Side-chain changes in an antibody Fv modelled against ThiS

The target was the sulfur carrier protein ThiS from Fusobacterium: MKIILNGVEEEIEKEIILKEFIEKTSIEKNITLSGAVVLINDNLIKKDNWQDVTIKENDVVEVLVFVSGG

The starting binder was an antibody Fv with a heavy chain (HC) and a light chain (LC): VH: QVQLQQSGPRLVRPSQTLSLTCAISGDSVTKPGARWSWIRQSPSRGLEWLGRTSLGKEPANYYAVSVKSRITVNPDTSRNQFTLQLNSVTPEDTALYYCARGGTKKEGHHAFDYWGQGTLVTVSS VL: QSALTQPASVSGSPGQSITISCTGTSSNIGRENYISWYQQHPDKAPKVLLYDVSKRPSGVSSRFSGSKSGNTASLTISGLQAEDQADYHCSSFTEDLTYVFGGGTKLTVL

Modelled complex:
């Protein structure tokens, strides 16, 4: 199934919980996303709600990275 | 290729509603990931972002704190355009108003890459 | 007051390089990856020169470059030309999902 992640078309195997997607992406990219801001279809998903949201086909996902402690 | 054409009145009375329209050609107001903004410019405040709308599975609207109690930005999918409504205007709302496309996800940026021609709106009795 | 501080004016001679600064805070510049620059000629709409600090859109000359150090973003114009005489604006897309602009810098080419 296809999604758009930060402006790039991506293939994912199936629908995935947002929290799991972020954790997987953090490991795969070897980066820390604990301070990230996430938008799905231009709607902000607060970090406390990442477990409650599922990424679905054709979702536009935006992961904004802000460096902590600057 | 992408063009934004503005229309609307150039003189508005204090306490009335300022309404502007931005017609889009070469793109669609419903384009996934696209954000459609209004920005104004005045000598005293420079460029000032007012708000935006975007359409995907659901509309998403964001407004600057300074105007959020008075502003609405609405898409019009049937006419491929979007509008600004700014209520209860005062002379301090006198400015050059621009519409702009801000941040297409396919191009991977949050900049305003296409702008309308600008509409100078004077708020005066 | 603009959230981002730019010098009111800068000047340079043809062929020289100049740099325009855009200074903010850690929250709107220092930690930000989403900083843009715009060129605006008289009576024209702004035109994007750079996004994401230093990336150029297609069609923008490589004479324009960008950087960030600490809480200051910088636009550098090399090989200055007469047509570079314009106003220049920086902006940041911040984590509260809003945009802020600098006050603008008038570049004069002498």
């Amino acid at each position: 199934m296809k999604i758009i992640l930060n402006g790039v078309e991506e293939e994912i195997e199936k629908e995935i919980i947002l929290k799991e997607f972020i954790e997987k992406t953090s490991i795969e990219k070897n980066i820390t996303l604990s301070g990230a801001v996430v938008l799905i279809n231009d709607n902000l998903i607060k970090k406390d709600n990442w477990q409650d949201v599922t990424i679905k086909e054709n979702d536009v996902v935006e992961v904004l990275v802000f460096v902590s402690g600057g | 290729q992408v063009q934004l054409q503005q229309s609307g009145p150039r003189l508005v009375r204090p306490s009335q509603t300022l309404s502007l329209t931005c017609a889009i050609s070469g793109d669609s107001v419903t384009k996934p990931g696209a954000r459609w903004s209004w920005i104004r410019q005045s000598p005293s405040r420079g460029l000032e972002w007012l708000g935006r709308t975007s359409l995907g599975k659901e509309p998403a609207n964001y407004y600057a704190v300074s105007v959020k109690s008075r502003i609405t930005v609405n898409p019009d999918t049937s006419r491929n355009q979007f509008t600004l409504q700014l209520n209860s205007v005062t002379p301090e709302d006198t400015a050059l108003y621009y519409c702009a496309r801000g941040g297409t996800k396919k191009e991977g940026h949050h900049a305003f890459d296409y702008w309308g021609q600008g509409t100078l709106v004077t708020v005066s009795s | 007051q603009s959230a981002l501080t730019q010098p009111a004016s800068v000047s340079g001679s043809p062929g020289q390089s100049i740099t325009i600064s855009c200074t903010g805070t850690s929250s709107n510049i220092g930690r930000e990856n989403y900083i843009s620059w715009y060129q605006q000629h008289p009576d024209k709409a702004p035109k994007v020169l750079l996004y994401d600090v230093s990336k150029r859109p297609s069609g923008v000359s490589s004479r324009f470059s960008g950087s960030k150090s600490g809480n200051t973003a910088s636009l550098t114009i090399s090989g200055l030309q007469a047509e570079d005489q314009a106003d220049y604006h920086c902006s940041s897309f911040t984590e509260d999902l809003t945009y802020v602009f600098g006050g603008g810098t008038k570049l004069t080419v002498l």

The site combined polar and nonpolar surfaces. The HC faced the target's acidic D42, D59 and E62, along with N41, while the LC lay against the target's hydrophobic L39, L44, L64, F66 and V67. Numbering runs sequentially along each chain and follows no antibody scheme.

All structures were computed, and each outcome reflects how a prediction model rated the variant's interface, not a measurement. Every candidate was made from the running best, initially the starting design, and compared with it.

LC R31Q, in CDR-L1, was predicted to leave the complex about as stable as before, and was not kept. The arginine had rested against target V67 and G70. Glutamine lay against V67 and S68 and made a backbone-to-backbone hydrogen bond with V67, so the positive charge appeared dispensable.

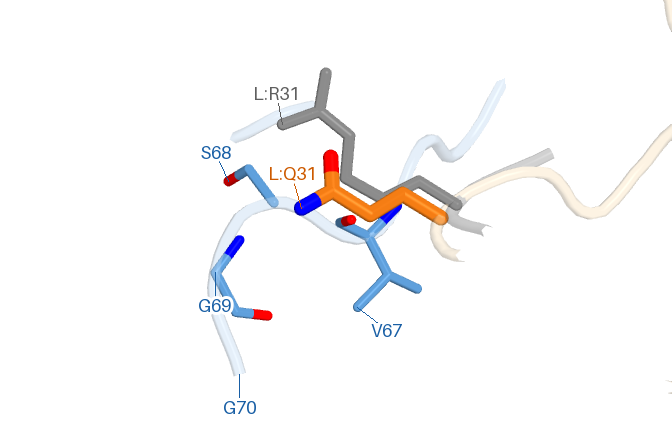
LC R31Q is shown with the old side chain in gray, the new one in orange, and target V67, S68, G69 and G70 in blue. Here and below, any dashes link polar atoms that lie close in one sampled model; the text follows the consensus of the predictions, so the two can differ.

HC S54G, in CDR-H2, made no appreciable difference to predicted stability, so serine stayed. Its hydrogen bond to target D42 disappeared, and glycine only grazed that residue. The binder shifted, losing the salt bridge from HC K57 to target D59 but bringing HC L55 against target N41 and D42, which may have compensated.

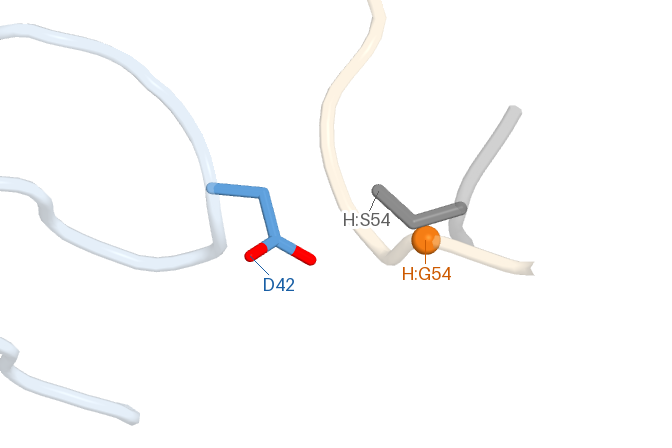
HC S54G is shown beside target D42.

HC R52A was predicted to destabilize the complex and was dropped. This CDR-H2 arginine had formed a salt bridge with target D42, which alanine cannot do. The lost charge pair is a plausible cause, although the variant could not be placed reliably on the target.

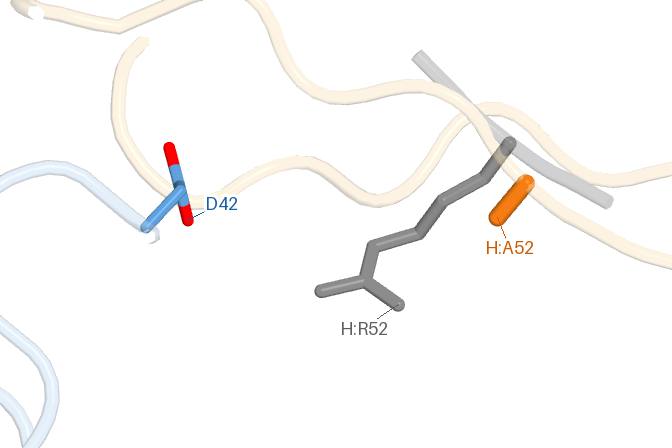
The close-up shows HC R52A with target D42.

With HC K105H, in CDR-H3, predicted stability was essentially unchanged, and the running best stood. Lysine had touched target G7 and V60 and paired with E62, whereas histidine held no consistent contact. New packing, including HC H110 against target L64, may have offset the loss.

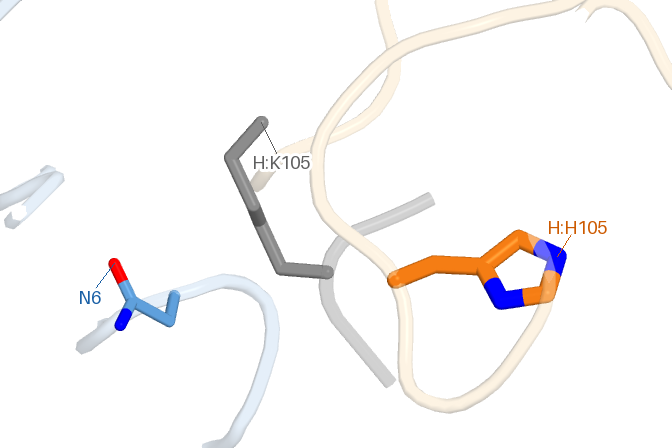
HC K105H is shown near target N6, with the old binder laid onto the new pose.

The prediction for HC P59G, in CDR-H2, was a destabilized complex, so proline was retained. It had only brushed target N43, and the variant's binding geometry was uncertain, so contacts explain little. Proline restricts the backbone and glycine frees it, which suggests an effect on loop shape.

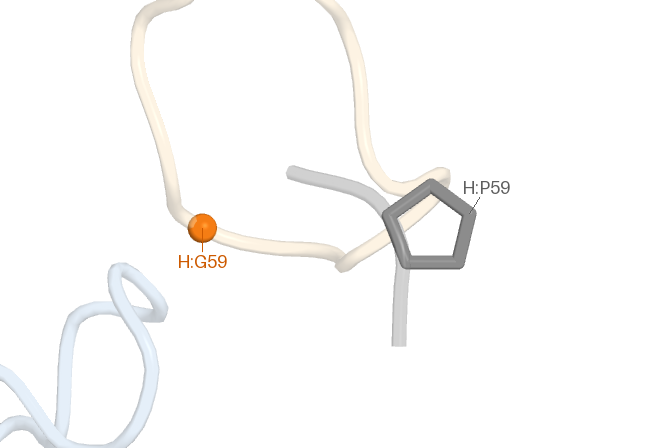
HC P59G is shown with the variant laid onto the earlier design's pose.

HC G56N, also in CDR-H2, was predicted to stabilize the complex and became the running best. Glycine had made no lasting contact, while asparagine lightly touched target N41 and V60. Elsewhere, LC R31 gained a backbone hydrogen bond with target V67, and HC Y62 lost its bond to the backbone of target L44. These small changes do not clearly explain the gain.

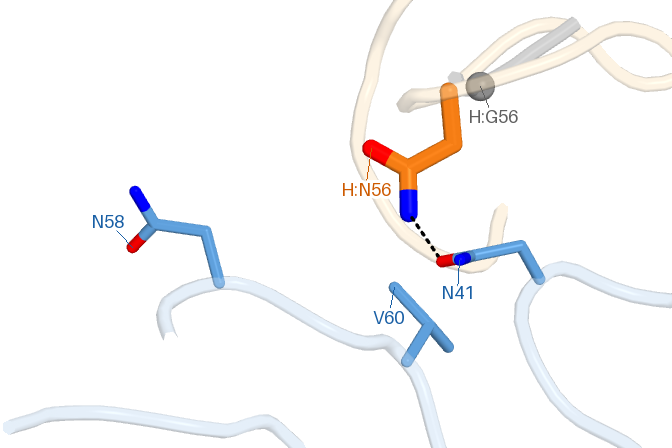
HC G56N is shown with target N41, N58 and V60.

LC Y34F, in CDR-L1, was neutral in the prediction and was not adopted. Tyrosine had packed against target L64 and F66 and hydrogen-bonded to the backbone of V65. Phenylalanine kept the packing without the bond, suggesting that the hydroxyl added little.

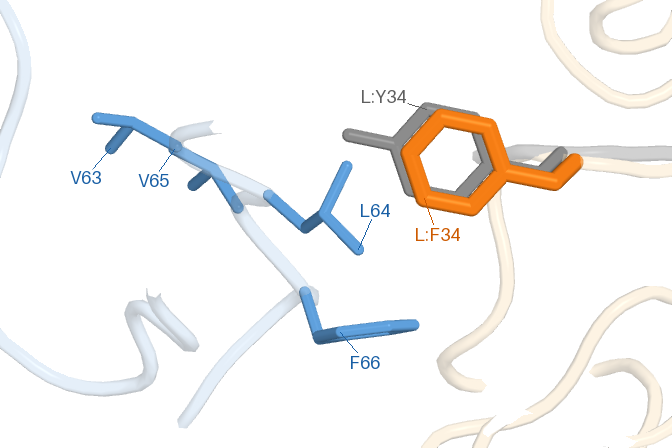
LC Y34F appears alongside target V63, L64, V65 and F66.

HC K57V was predicted to destabilize the complex strongly and was discarded. This CDR-H2 lysine had lain along target N41, N58 and D59, hydrogen-bonding to the backbone of E57 and forming a salt bridge with D59. No dependable pose emerged with valine, which lacks both the reach and the charge for those bonds.

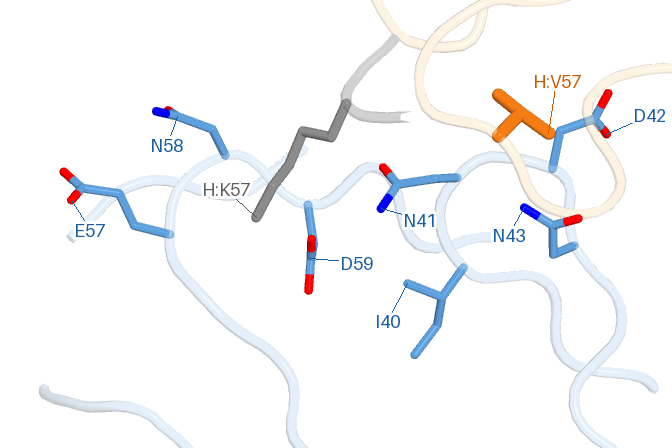
HC K57V is laid onto the earlier design's pose, beside target residues including N41, E57, N58 and D59.

A stabilized complex was predicted for HC H109R, in CDR-H3, and the mutation joined HC G56N in the running best. Histidine had hydrogen-bonded to target E62. Arginine formed a salt bridge with E62 and also reached target N6, packing against it and bonding to its backbone. A longer, reliably positive side chain probably suited this acidic spot better.

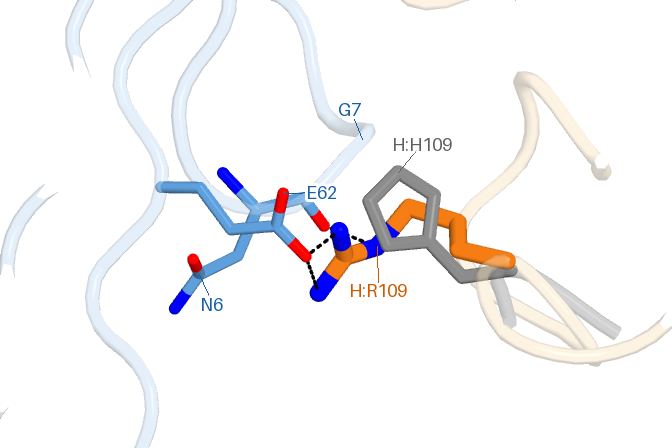
HC H109R is shown with target N6, G7 and E62.

HC R35N, in CDR-H1, was predicted to destabilize the complex and was set aside. Arginine had formed salt bridges with both target D42 and E62, while the shorter, neutral asparagine found no steady partner. The other basic residues facing these carboxylates apparently could not make up for it.

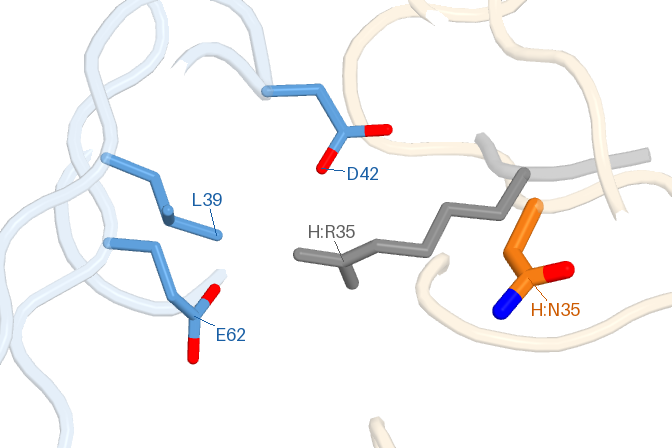
The view shows HC R35N with target L39, D42 and E62.

For LC Y34G, the predicted destabilization was large, and tyrosine stayed. Glycine lost the packing against target L64 and F66 as well as the bond to V65, and LC E32 also came away from target F66. Since phenylalanine had been tolerated, the aromatic ring was probably the part that mattered.

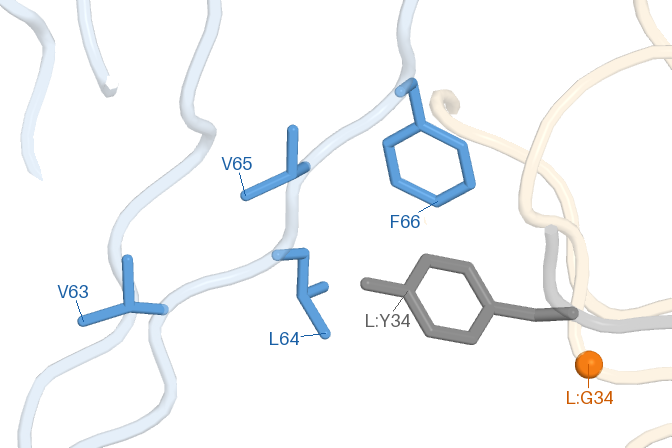
LC Y34G is shown beside target V63, L64, V65 and F66.

HC P59W was predicted to destabilize the complex severely and was not kept. In the running best, the proline's backbone now hydrogen-bonded to target N43. Tryptophan made no persistent contact despite its size, and neighbouring HC E58 lost its packing against target N41. As with glycine, a disturbed CDR-H2 shape seemed likely.

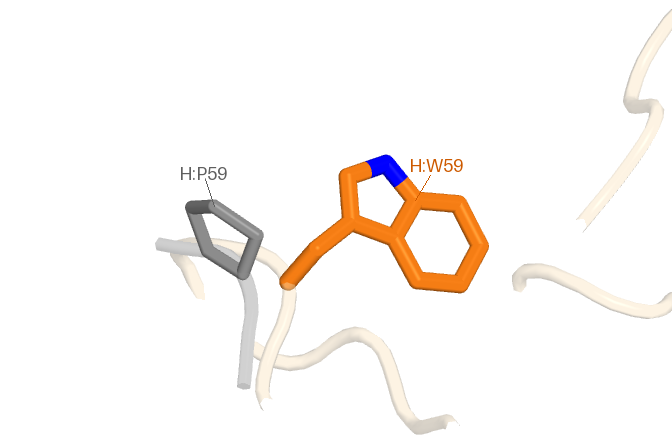
The close-up shows the old and new side chains of HC P59W.

HC K57T greatly destabilized the modelled complex, leaving the running best unchanged. Threonine kept none of the lysine's contacts with target N41, E57, N58 and D59, and new contacts from HC L55 and N56 did not compensate. A short polar residue thus fared poorly, as valine had, pointing to a need for length, positive charge or both.

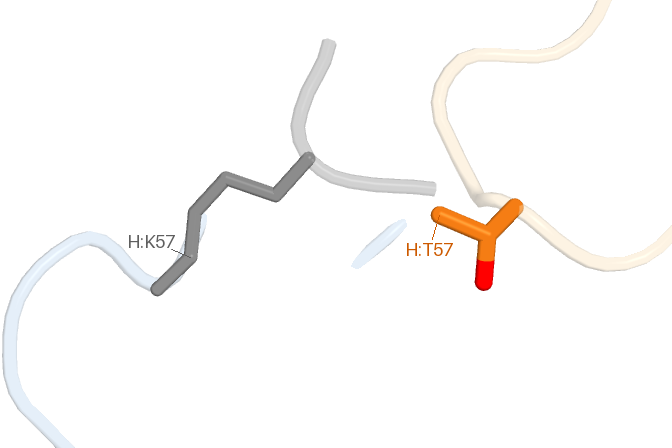
HC K57T is shown with the old binder laid onto the new pose.

A large destabilization was predicted for HC R52I, and the candidate was rejected. Isoleucine could not replace the salt bridge to target D42, and the variant had no trustworthy placement. Together with the alanine result, this suggested that nonpolar side chains, small or bulky, were poor partners for that carboxylate.

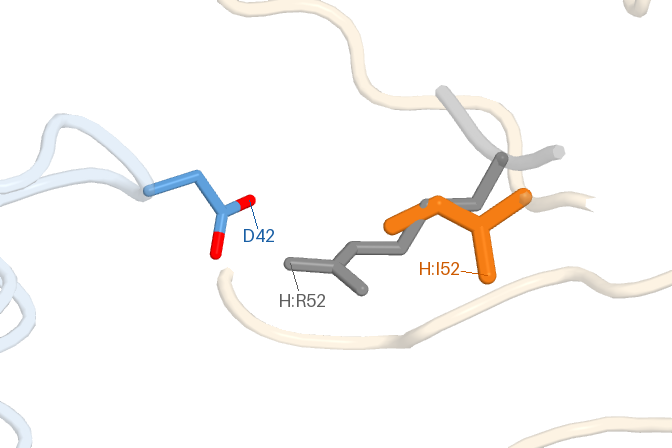
HC R52I appears next to target D42.

HC E58N, in CDR-H2, was predicted to destabilize the complex sharply, so glutamate remained. It had packed against target N41 and hydrogen-bonded to N43, and asparagine maintained neither contact. The adjacent HC K57 also lost its bonds to target E57 and D59, so part of the cost may have come through that neighbour.

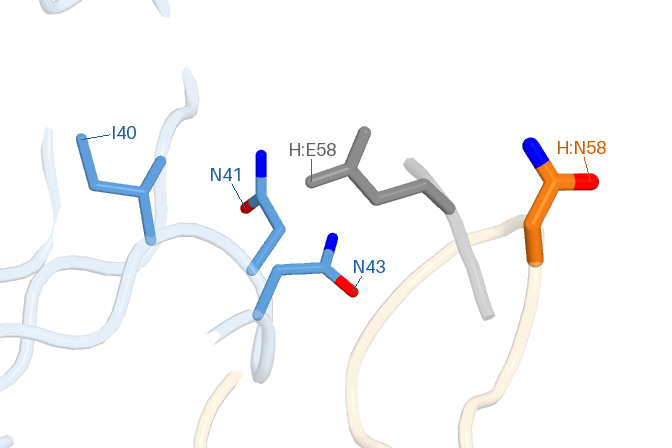
HC E58N is shown with target I40, N41 and N43.

With HC P59N, the complex was predicted to be strongly destabilized, and proline was kept. The backbone hydrogen bond to target N43 gave way to a glancing contact, while HC K57 lost its hold on target E57 and N58. That glycine, tryptophan and asparagine all fared worse supports the inference that proline positioned the loop.

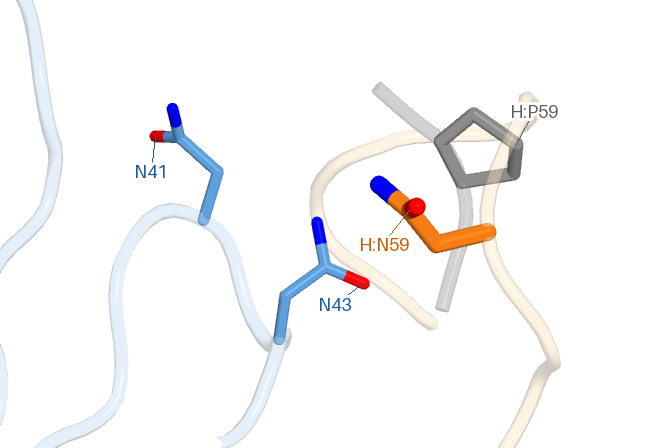
The view shows HC P59N with target N41 and N43.

LC E32S, in CDR-L1, was predicted to stabilize the complex and was carried forward. Both glutamate and serine packed against target F66, and neighbouring LC R31 gained contact with target S68. A small, uncharged residue may sit more easily beside the hydrophobic ring, but the contacts do not settle the cause.

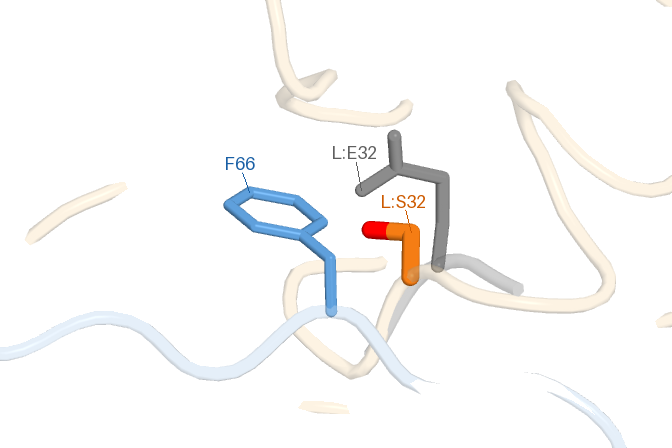
LC E32S is shown beside target F66.

The overall best design was HC G56N + HC H109R + LC E32S. Its interface was modelled with confidence, and its complex was predicted to be far more stable than that of the starting design.

Its sequence was: VH: QVQLQQSGPRLVRPSQTLSLTCAISGDSVTKPGARWSWIRQSPSRGLEWLGRTSLNKEPANYYAVSVKSRITVNPDTSRNQFTLQLNSVTPEDTALYYCARGGTKKEGRHAFDYWGQGTLVTVSS VL: QSALTQPASVSGSPGQSITISCTGTSSNIGRSNYISWYQQHPDKAPKVLLYDVSKRPSGVSSRFSGSKSGNTASLTISGLQAEDQADYHCSSFTEDLTYVFGGGTKLTVL

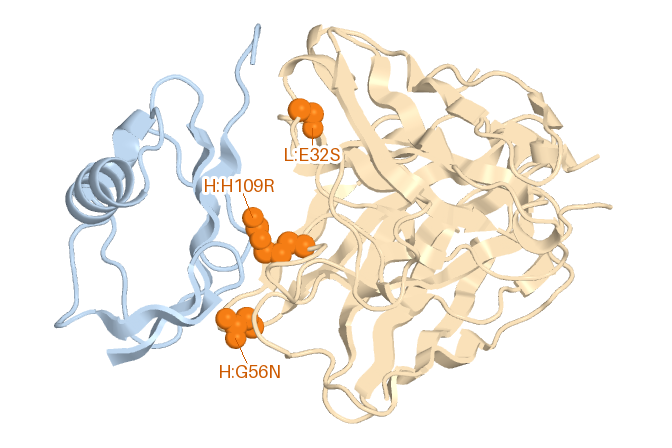
The whole final complex is shown with the target in pale blue, the binder in pale orange, and the side chains from HC G56N + HC H109R + LC E32S as orange spheres.

Against this target, the predictions favored long, positive side chains facing the acidic residues: HC R35 at target D42 and E62, HC R52 at target D42, HC K57 at target D59, and HC R109 at target E62. Shorter, neutral replacements at HC 35, 52 and 57 were all disfavored. Placement seemed to count for more than overall charge, since HC K105 and LC R31 could be replaced without predicted cost, whereas the acidic HC E58 was much preferred to asparagine. In CDR-H2, the predictions also favored asparagine over glycine at HC 56, which hydrogen-bonded to target N41 in the final model, and proline at HC 59, probably for loop shape.

On the hydrophobic side, they favored an aromatic ring at LC 34 against target L64 and F66, and the small, neutral serine over glutamate at LC 32. By these predictions, the changes to avoid are stripping that ring, breaking the salt bridges of HC R35, R52 or K57, and disturbing the HC E58 and P59 stretch beside target N41 and N43.